Substitutions in a minibinder directed at a bacterial Fido domain-containing protein

The starting design was a 66-residue minibinder that laid its first helix against a bacterial Fido domain-containing protein. All structures and binding effects described here were predicted by computation, and none was measured.

Target sequence: MTIQQQLKSLQKLSGLTQAELAARLGVTFVALNRWVNGKAVPRPKMQEKIKTLYKEYSGEKQIPATVLEAKKQLIAATGKKHKNVLKEILDNPDIRDQFYLSLTYNSNRIEGSTLSEGDTAAILFQNAALPNKSLVEQLEAKNHQAALQYLFEHLSAKKPIDEELILKLHSILMNAIRSDAGVYRNHGVRIMGTHVPTANYQKVPELMKELVRDIKSKADEVAHIAHIHWRFEKIHPFGDGNGRIGRLLMHAMALRENLAPVVVLQEKRRLYAAYLNKAQMKDDQSLLEDFVCDAILEGYRILERKPKTRRREQK

Starting binder sequence: MTKEERKELLKFGALIQAIYRYYSYSGDYGDSSSDDFDNDWKKNSKKAMKAFKKAYPDLYEELMNY

Modelled complex:
Amino acid sequence: MTIQQQLKSLQKLSGLTQAELAARLGVTFVALNRWVNGKAVPRPKMQEKIKTLYKEYSGEKQIPATVLEAKKQLIAATGKKHKNVLKEILDNPDIRDQFYLSLTYNSNRIEGSTLSEGDTAAILFQNAALPNKSLVEQLEAKNHQAALQYLFEHLSAKKPIDEELILKLHSILMNAIRSDAGVYRNHGVRIMGTHVPTANYQKVPELMKELVRDIKSKADEVAHIAHIHWRFEKIHPFGDGNGRIGRLLMHAMALRENLAPVVVLQEKRRLYAAYLNKAQMKDDQSLLEDFVCDAILEGYRILERKPKTRRREQK
Amino acid sequence: MTKEERKELLKFGALIQAIYRYYSYSGDYGDSSSDDFDNDWKKNSKKAMKAFKKAYPDLYEELMNY
């Protein structure tokens, strides 16, 4: 591909405007615009920077097994400091509320919510009703928090990750939003923005039973979380809410194994989508697995965040 | 350097990089509690990356492409 073709493809893949892409590359809008339109050619050093960024968003990036092993080693080392992650979350209201906020905000934002993090915090913790935001978006935030609460209680009671849990989480998530809350779809669907076919709706119940049988703990749970996640999203068992349920399921699997929740940042949604697509289309989950490592480490950052205090006490 | 030794050094460099990124991340989630994150780990891992670059420049360059 030419540099011009890489830049045009990068705009599409990243969802960045030319102005945003120029800022990301450390150049002016005018310079980037000239390259995109073929009126100039970037210097070789900038061509390499463009190529690296293109490989990241296209899923052409290669992750050596040793680099992935290093991230898993860091996760294991970090995890030794946290003997019971779920108990730590539930016993510390500040940490618990940070997870409610982060997981709700990011997951809803990935699905197109317009609520800011501040909007979400006001809705979840101040019972605010925001006049300039739709009732549905605000209910989606409240329902996601309720689904997390149910999930944490379910796992704290040592109950299994099974089909009943998945249907119950969807019932809570879609309560008062959809008439098919807690019910598998009875029609065909497409995952927007991908060429990955979804399962035949008549096979969804059988495929979900098979998926749930495969949820058993495995030695490499990070790889297992990534694997179950892209399979769940390929089945696409509900009429709506599959992305949020799939991410709740990742939290369930992580917490069951005493890992931090899998925090998928909304800023990374394009990379997340690209790596999920590569796993489904190419049978290569290495980038998704690497992404899940980073998402678990983000969960540990929340766990290890010091209590909010005056700055001088921490310095 | 043997192929096995090279593999272990790459893994060690990747671990230092992962530690540095873990303690450096405060960006897009805008959380002010990131200012409270342990700066000694960030500082020491940055020093370790500089030492790694000096000792193993080819491996360092390989890591920067991931």
């Amino acid at each position: 591909m030419t540099i011009q073709q890489q830049l045009k493809s990068l705009q599409k893949l990243s969802g960045l405007t030319q102005a945003e892409l120029a800022a990301r590359l450390g150049v002016t809008f005018v310079a980037l615009n000239r390259w995109v339109n073929g009126k100039a050619v970037p210097r070789p050093k900038m061509q390499e920077k463009i190529k690296t960024l293109y490989k990241e968003y296209s899923g052409e990036k290669q992750i050596p097994a040793t680099v992935l092993e290093a991230k898993k080693q860091l996760i294991a080392a970090t995890g030794k400091k946290h003997k019971n992650v779920l108990k730590e979350i539930l016993d510390n209201p500040d940490i618990r509320d940070q997870f409610y906020l982060s997981l709700t905000y990011n997951s809803n934002r990935i699905e197109g919510s317009t609520l800011s993090e501040g909007d979400t915090a006001a809705i979840l913790f101040q019972n605010a009703a925001l006049p300039n935001k739709s009732l549905v978006e605000q209910l989606e935030a409240k329902n996601h928090q309720a689904a997390l609460q149910y999930l944490f209680e379910h796992l704290s009671a040592k109950k299994p990750i099974d089909e009943e849990l998945i249907l119950k989480l969807h019932s809570i998530l879609m309560n008062a939003i959809r008439s098919d809350a807690g019910v598998y779809r009875n029609h065909g669907v497409r995952i927007m923005g991908t060429h990955v076919p979804t399962a035949n709706y008549q096979k969804v119940p059988e495929l979900m039973k098979e998926l749930v049988r495969d949820i058993k703990s495995k030695a490499d749970e990070v790889a297992h979380i990534a694997h179950i996640h892209w399979r769940f999203e390929k089945i696409h068992p509900f009429g709506d809410g599959n992305g949020r349920i799939g991410r709740l399921l990742m939290h369930a699997m992580a917490l069951r194994e005493n890992l931090a929740p899998v925090v998928v940042l909304q800023e990374k949604r394009r990379l997340y989508a690209a790596y999920l697509n590569k796993a489904q289309m190419k049978d290569d989950q290495s980038l998704l697995e690497d992404f899940v490592c980073d998402a678990i480490l983000e969960g540990y950052r929340i766990l290890e965040r010091k209590p909010k205090t005056r700055r001088r006490e921490q310095k | 350097m043997t192929k096995e030794e090279r593999k272990e050094l790459l893994k060690f460099g990747a671990l230092i990089q992962a530690i540095y990124r873990y303690y450096s991340y405060s960006g897009d989630y805008g959380d002010s509690s990131s200012d409270d994150f342990d700066n000694d780990w960030k500082k020491n891992s940055k020093k370790a990356m500089k030492a790694f670059k000096k000792a193993y420049p080819d491996l360092y360059e390989e890591l920067m492409n991931y």

Along binder helix 1, Lys7 rested on target Thr66, Ala14 on Val67, Leu15 on Ala70 and Leu74, and Ile19 on Leu74. Binder Tyr22 lay against target Leu297, Tyr300 and Arg301, with a backbone hydrogen bond to Arg301 and a hydrogen bond to Glu304. Binder Tyr25 and Phe37 also met target Arg301, while the binder's terminal Tyr66 covered target Pro64 and Val67. Each mutant was built from and compared with the baseline, the best design up to that point.

1. When introduced into the starting binder, D28E had no appreciable effect on predicted binding. Binder Asp28, in a loop, had no stable partner, whereas the longer Glu28 reached target Leu265. A charged side chain presumably gained little from lying against a leucine, and the substitution was not kept.

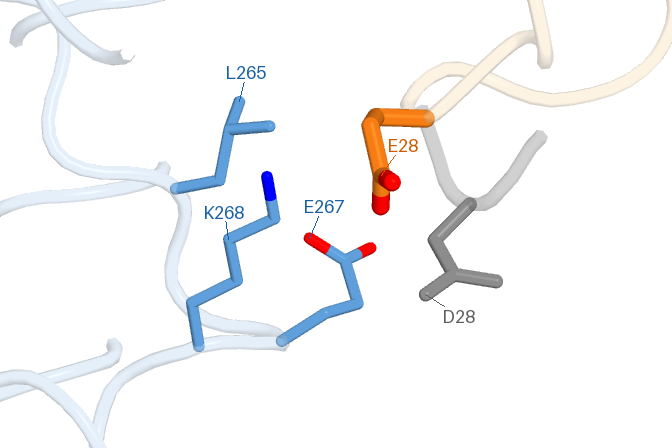
Binder substitution D28E, with the old side chain in gray, the new one in orange, and target Leu265, Glu267 and Lys268 in blue. Only one of the repeated predictions is pictured each time, with dashes for its possible hydrogen bonds; only those that persist from model to model count as bonds in the text.

2. Upon substitution with Y22F, Y25F, D28E and Y66S, the complex was predicted to form far less readily. The mutant could not be placed reliably on the target, so any explanation rested on the old contacts. Phenylalanine at binder position 22 lacked the hydroxyl suited to bonding with target Glu304, and serine at position 66 had no ring to cover target Pro64 and Val67. Either loss may have mattered, as may the change to binder Tyr25 beside target Arg301. The baseline was retained.

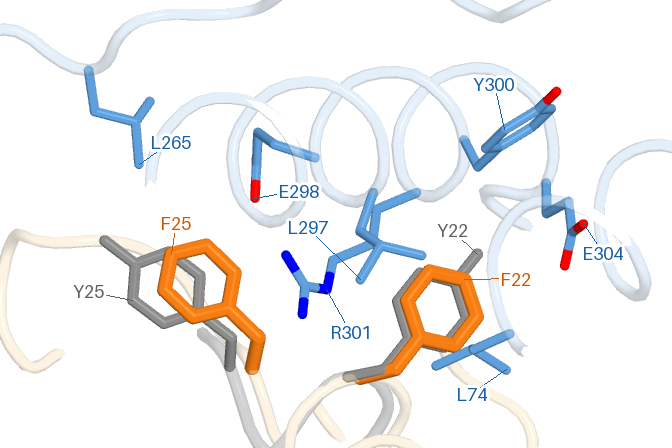
Binder substitutions Y22F and Y25F, with target residues including Leu297, Tyr300, Arg301 and Glu304.

3. After F37I, the binder was expected to bind about as before. Phe37, in binder helix 2, had leaned on target Arg301, and the smaller Ile37 found no lasting contact. That aromatic contact therefore appeared dispensable, although the baseline kept Phe37.

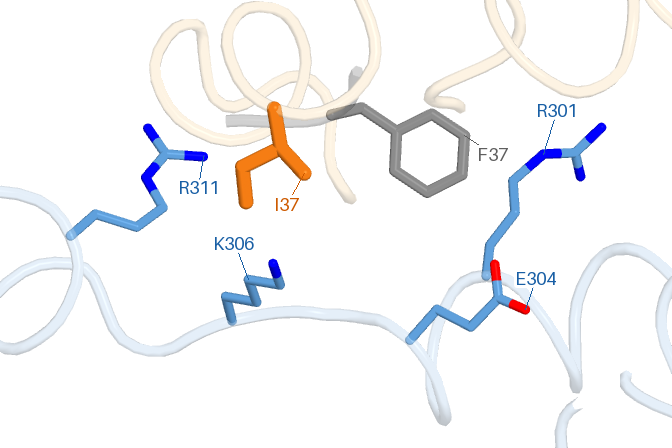
Binder substitution F37I, with target Arg301, Glu304, Lys306 and Arg311.

4. For A14Q, the prediction was a large reduction in binding. Ala14, in binder helix 1, had set its methyl group against target Val67, and with glutamine no dependable binding arrangement emerged. A long polar side chain probably suited this close, nonpolar contact poorly. Ala14 was retained.

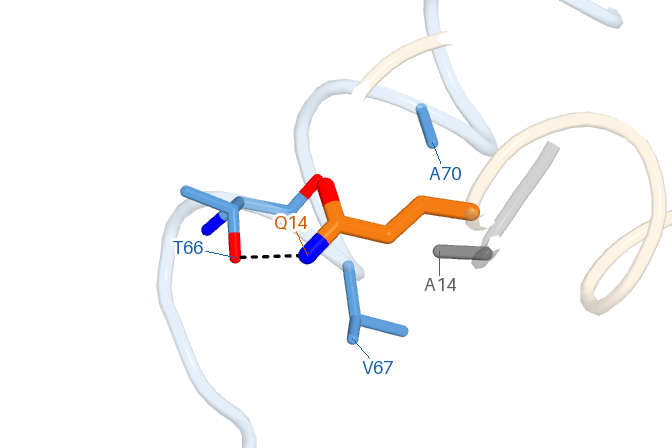
Binder substitution A14Q, with target Thr66, Val67 and Ala70.

5. The K7L mutant was computed to bind about as strongly as the baseline. Lys7, early in binder helix 1, had rested on target Thr66, which Leu7 only grazed. The position seemed to contribute little, and the substitution was set aside.

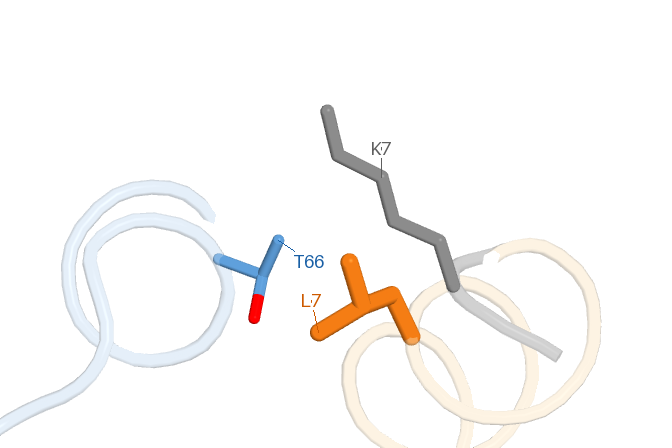
Binder substitution K7L, with target Thr66.

6. When introduced together, I19L, Y22N, Y29D and Y66N severely impaired predicted binding, and the binder's placement became uncertain. Asparagine removed the rings that binder Tyr22 had laid on target Leu297, Tyr300 and Arg301, and binder Tyr66 on target Pro64 and Val67. These were plausible causes, but they could not be separated from the changes to binder Ile19, which had met target Leu74, and loop residue Tyr29, which had skimmed target Glu267 and Arg305. None was kept.

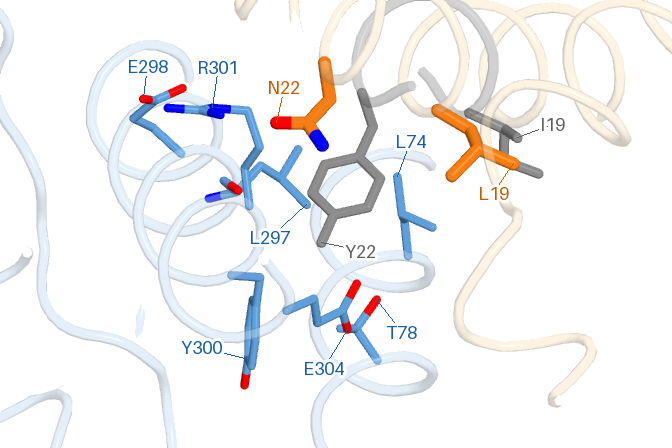
Binder substitutions Y22N and I19L, with target residues including Leu74, Leu297, Tyr300, Arg301 and Glu304.

7. Upon Y23R, the modelled complex formed less readily. Tyr23, in binder helix 1, had only brushed target Lys81. Arg23 formed a salt bridge with target Glu304 but also brought its positive charge near that of Lys81. The binder shifted, setting its Lys11 against target Glu69 and its Asp31 against target Lys308. The repulsion or the shift may have outweighed these gains, and Tyr23 stayed.

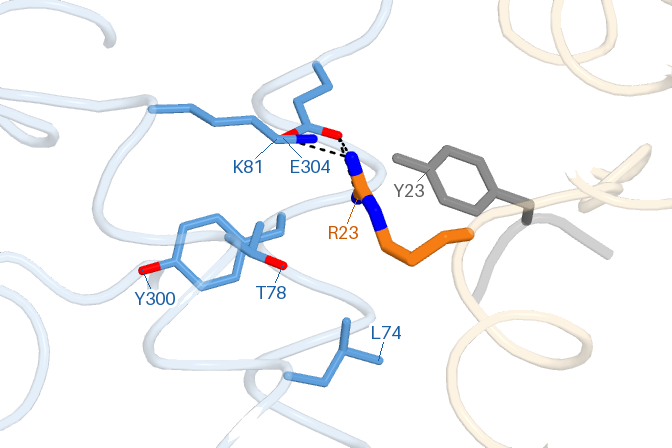
Binder substitution Y23R, with target Leu74, Thr78, Lys81, Tyr300 and Glu304.

8. After K11L, the binder was predicted to bind more tightly. Lys11, in binder helix 1, had made only glancing contact with target Thr66, Glu69, Ala70 and Gln73, whereas Leu11 settled against Thr66, Glu69 and Ala70. Its branched hydrocarbon probably fitted the nonpolar parts of this helical surface better. Binder Leu10 took over from Lys7 on target Thr66, and binder Tyr66 extended its contacts to target Lys61 and Ile63. This mutant became the baseline.

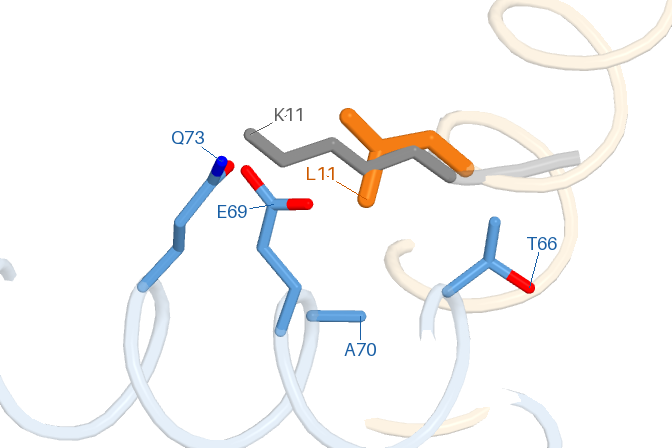
Binder substitution K11L, with target Thr66, Glu69, Ala70 and Gln73.

9. For K7R, R21E and G27A together, the prediction was enhanced binding. Arg21, in binder helix 1, had sat near the likewise positive target Lys71. Glu21 removed that pairing and preserved the backbone hydrogen bond to target Arg301. Binder Arg7 grazed target Thr66 as Lys7 had, and loop position 27 remained without a stable partner. Relief of repulsion was a reasonable explanation, although R21E was not tested alone. All three substitutions were carried forward.

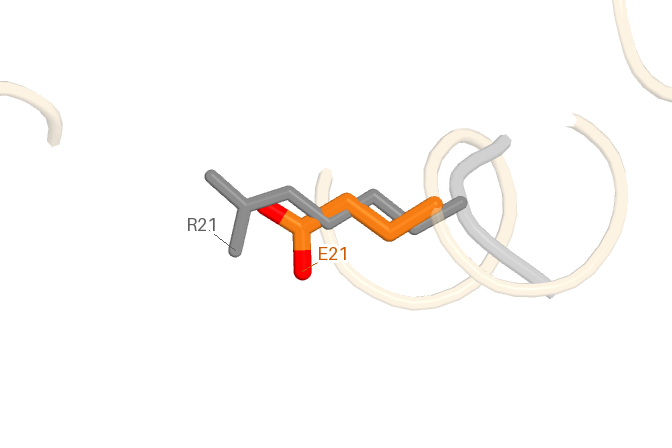
Binder substitution R21E, with no target residue near enough to be drawn.

10. The mutant carrying L11A, D31S, L63F and Y66L was computed to bind far more weakly than the baseline, and it had no well-defined position on the target. Binder Ala11 was probably too short to span target Thr66, Glu69 and Ala70, and Leu66 may not have matched the tyrosine's coverage of target Lys61, Ile63, Pro64 and Val67. Binder Asp31 and Leu63 had been marginal contacts, but their replacement could also have contributed. The baseline was unchanged.

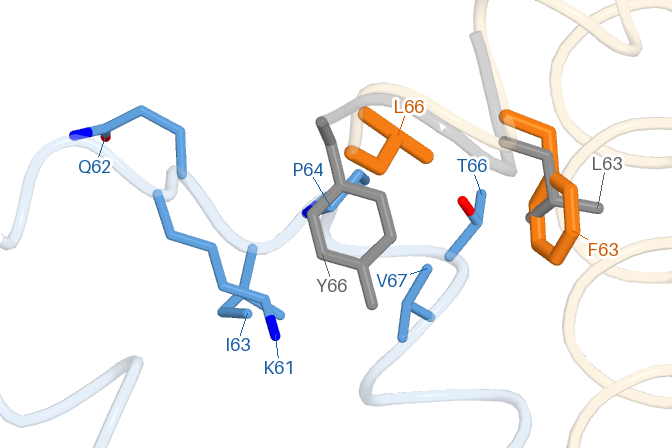
Binder substitutions Y66L and L63F, superimposed on the baseline pose, with target residues including Lys61, Ile63, Pro64 and Val67.

11. When introduced into the baseline, L11K, Y22D and S33A greatly impaired predicted binding, leaving no trustworthy model of the complex. L11K reversed an earlier gain. Y22D removed the binder ring lying on target Leu74, Leu297, Tyr300 and Arg301, and would have put a negative charge near target Glu304. Both probably mattered more than the change to binder Ser33, a loop residue that had scarcely reached target Lys308. The mutant was discarded.

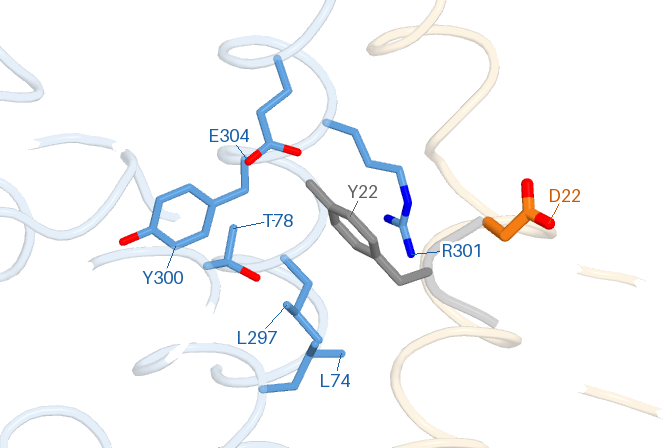
Binder substitution Y22D, superimposed on the baseline pose, with target residues including Leu74, Leu297, Tyr300, Arg301 and Glu304.

12. Upon substitution with A14Q, I19T and S33N, the complex was predicted to form far less readily. Binder Gln14 lay against target Thr66 and Val67, hydrogen bonding to Thr66 and to the Val67 backbone, and binder Leu15 gained contact with target Leu74. However, binder Tyr66 lost target Lys61 and Ile63. Binder positions 19 and 33 made only faint contacts before and after. Given its effect alone, A14Q was the likeliest cause despite the new hydrogen bonds. The baseline stood.

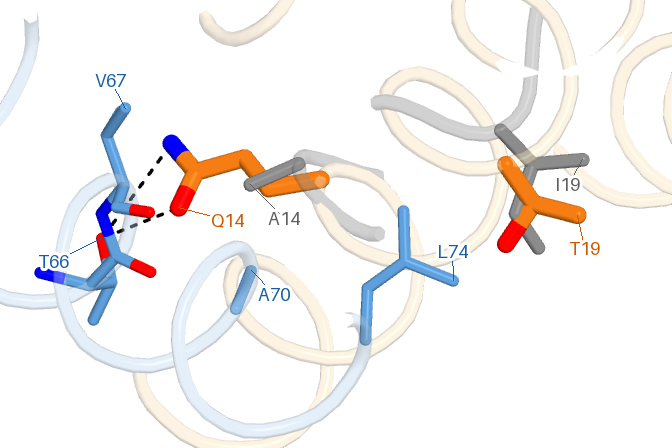
Binder substitutions A14Q and I19T, with target Thr66, Val67, Ala70 and Leu74.

13. After F12K, S32D, S33D and W41M, the binder was expected to bind more tightly. It shifted on the target, yet none of the new residues, in helix 1, the following loop or helix 2, held a stable contact, and binder position 33 lost its slight touch on target Lys308. Direct contacts thus did not explain the gain, although a more acidic loop may have complemented the target's basic C-terminal segment. All four substitutions entered the baseline.

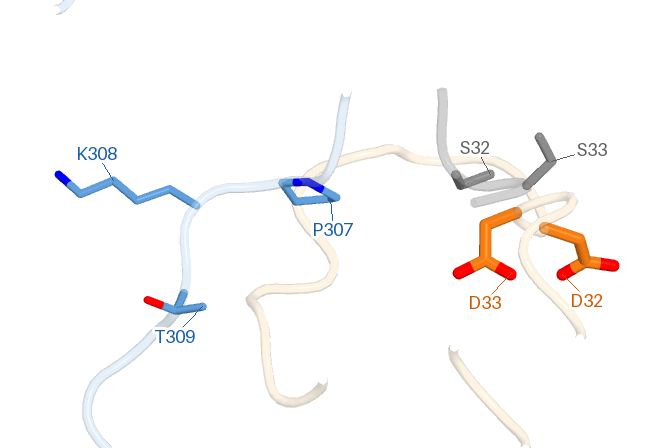
Binder substitutions S33D and S32D, with target Pro307, Lys308 and Thr309.

14. For L10E, the prediction was sharply reduced binding. Leu10, in binder helix 1, had covered target Thr66, and the glutamate mutant could not be positioned with any certainty. A carboxylate was presumably a poor replacement in this nonpolar contact. Leu10 was retained.

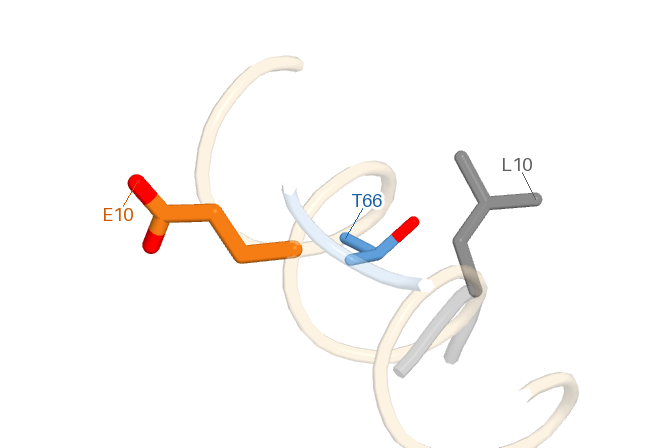
Binder substitution L10E, superimposed on the baseline pose, with target Thr66.

15. The mutant carrying D35S, N44E and E61D was computed to bind about as strongly as the baseline. These binder positions, in a loop, helix 2 and helix 3 respectively, had no persistent target contact before or after, which was consistent with the neutral result even though the binder moved. The substitutions were not kept.

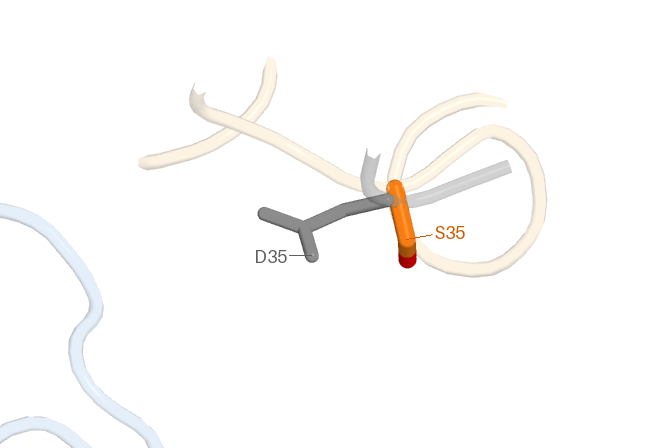
Binder substitution D35S, with no target residue near enough to be drawn.

The best design was mutant 13, which carried K7R, K11L, F12K, R21E, G27A, S32D, S33D and W41M. It was predicted to bind far better than the starting design, and its interface was modelled with confidence.

Final binder sequence: MTKEERRELLLKGALIQAIYEYYSYSADYGDDDSDDFDNDMKKNSKKAMKAFKKAYPDLYEELMNY

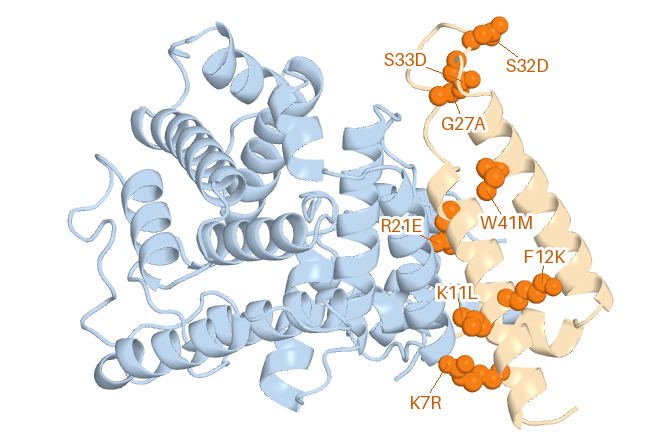
The whole final complex, with the target in pale blue, the binder in pale orange, and side chains that differ from the start as orange spheres.

Overall, the predictions favored a nonpolar helical face against target Thr66, Val67, Glu69 and Ala70, made of leucines at binder positions 10, 11 and 15 and a small alanine at 14. They also favored keeping binder Tyr22, on target Leu74, Leu297, Tyr300 and Arg301 and bonded to Glu304, and binder Tyr66, on target Lys61, Ile63, Pro64 and Val67, although neither tyrosine was replaced alone. In the final model, binder Tyr23, Tyr25 and Tyr29 lined target Lys306 and Pro307, and binder Asp38 formed a salt bridge with Lys306, but these contacts went untested. The predictions disfavored glutamate at binder position 10, lysine at 11 and glutamine at 14, and, less certainly, positive charge near target Lys71 or Lys81.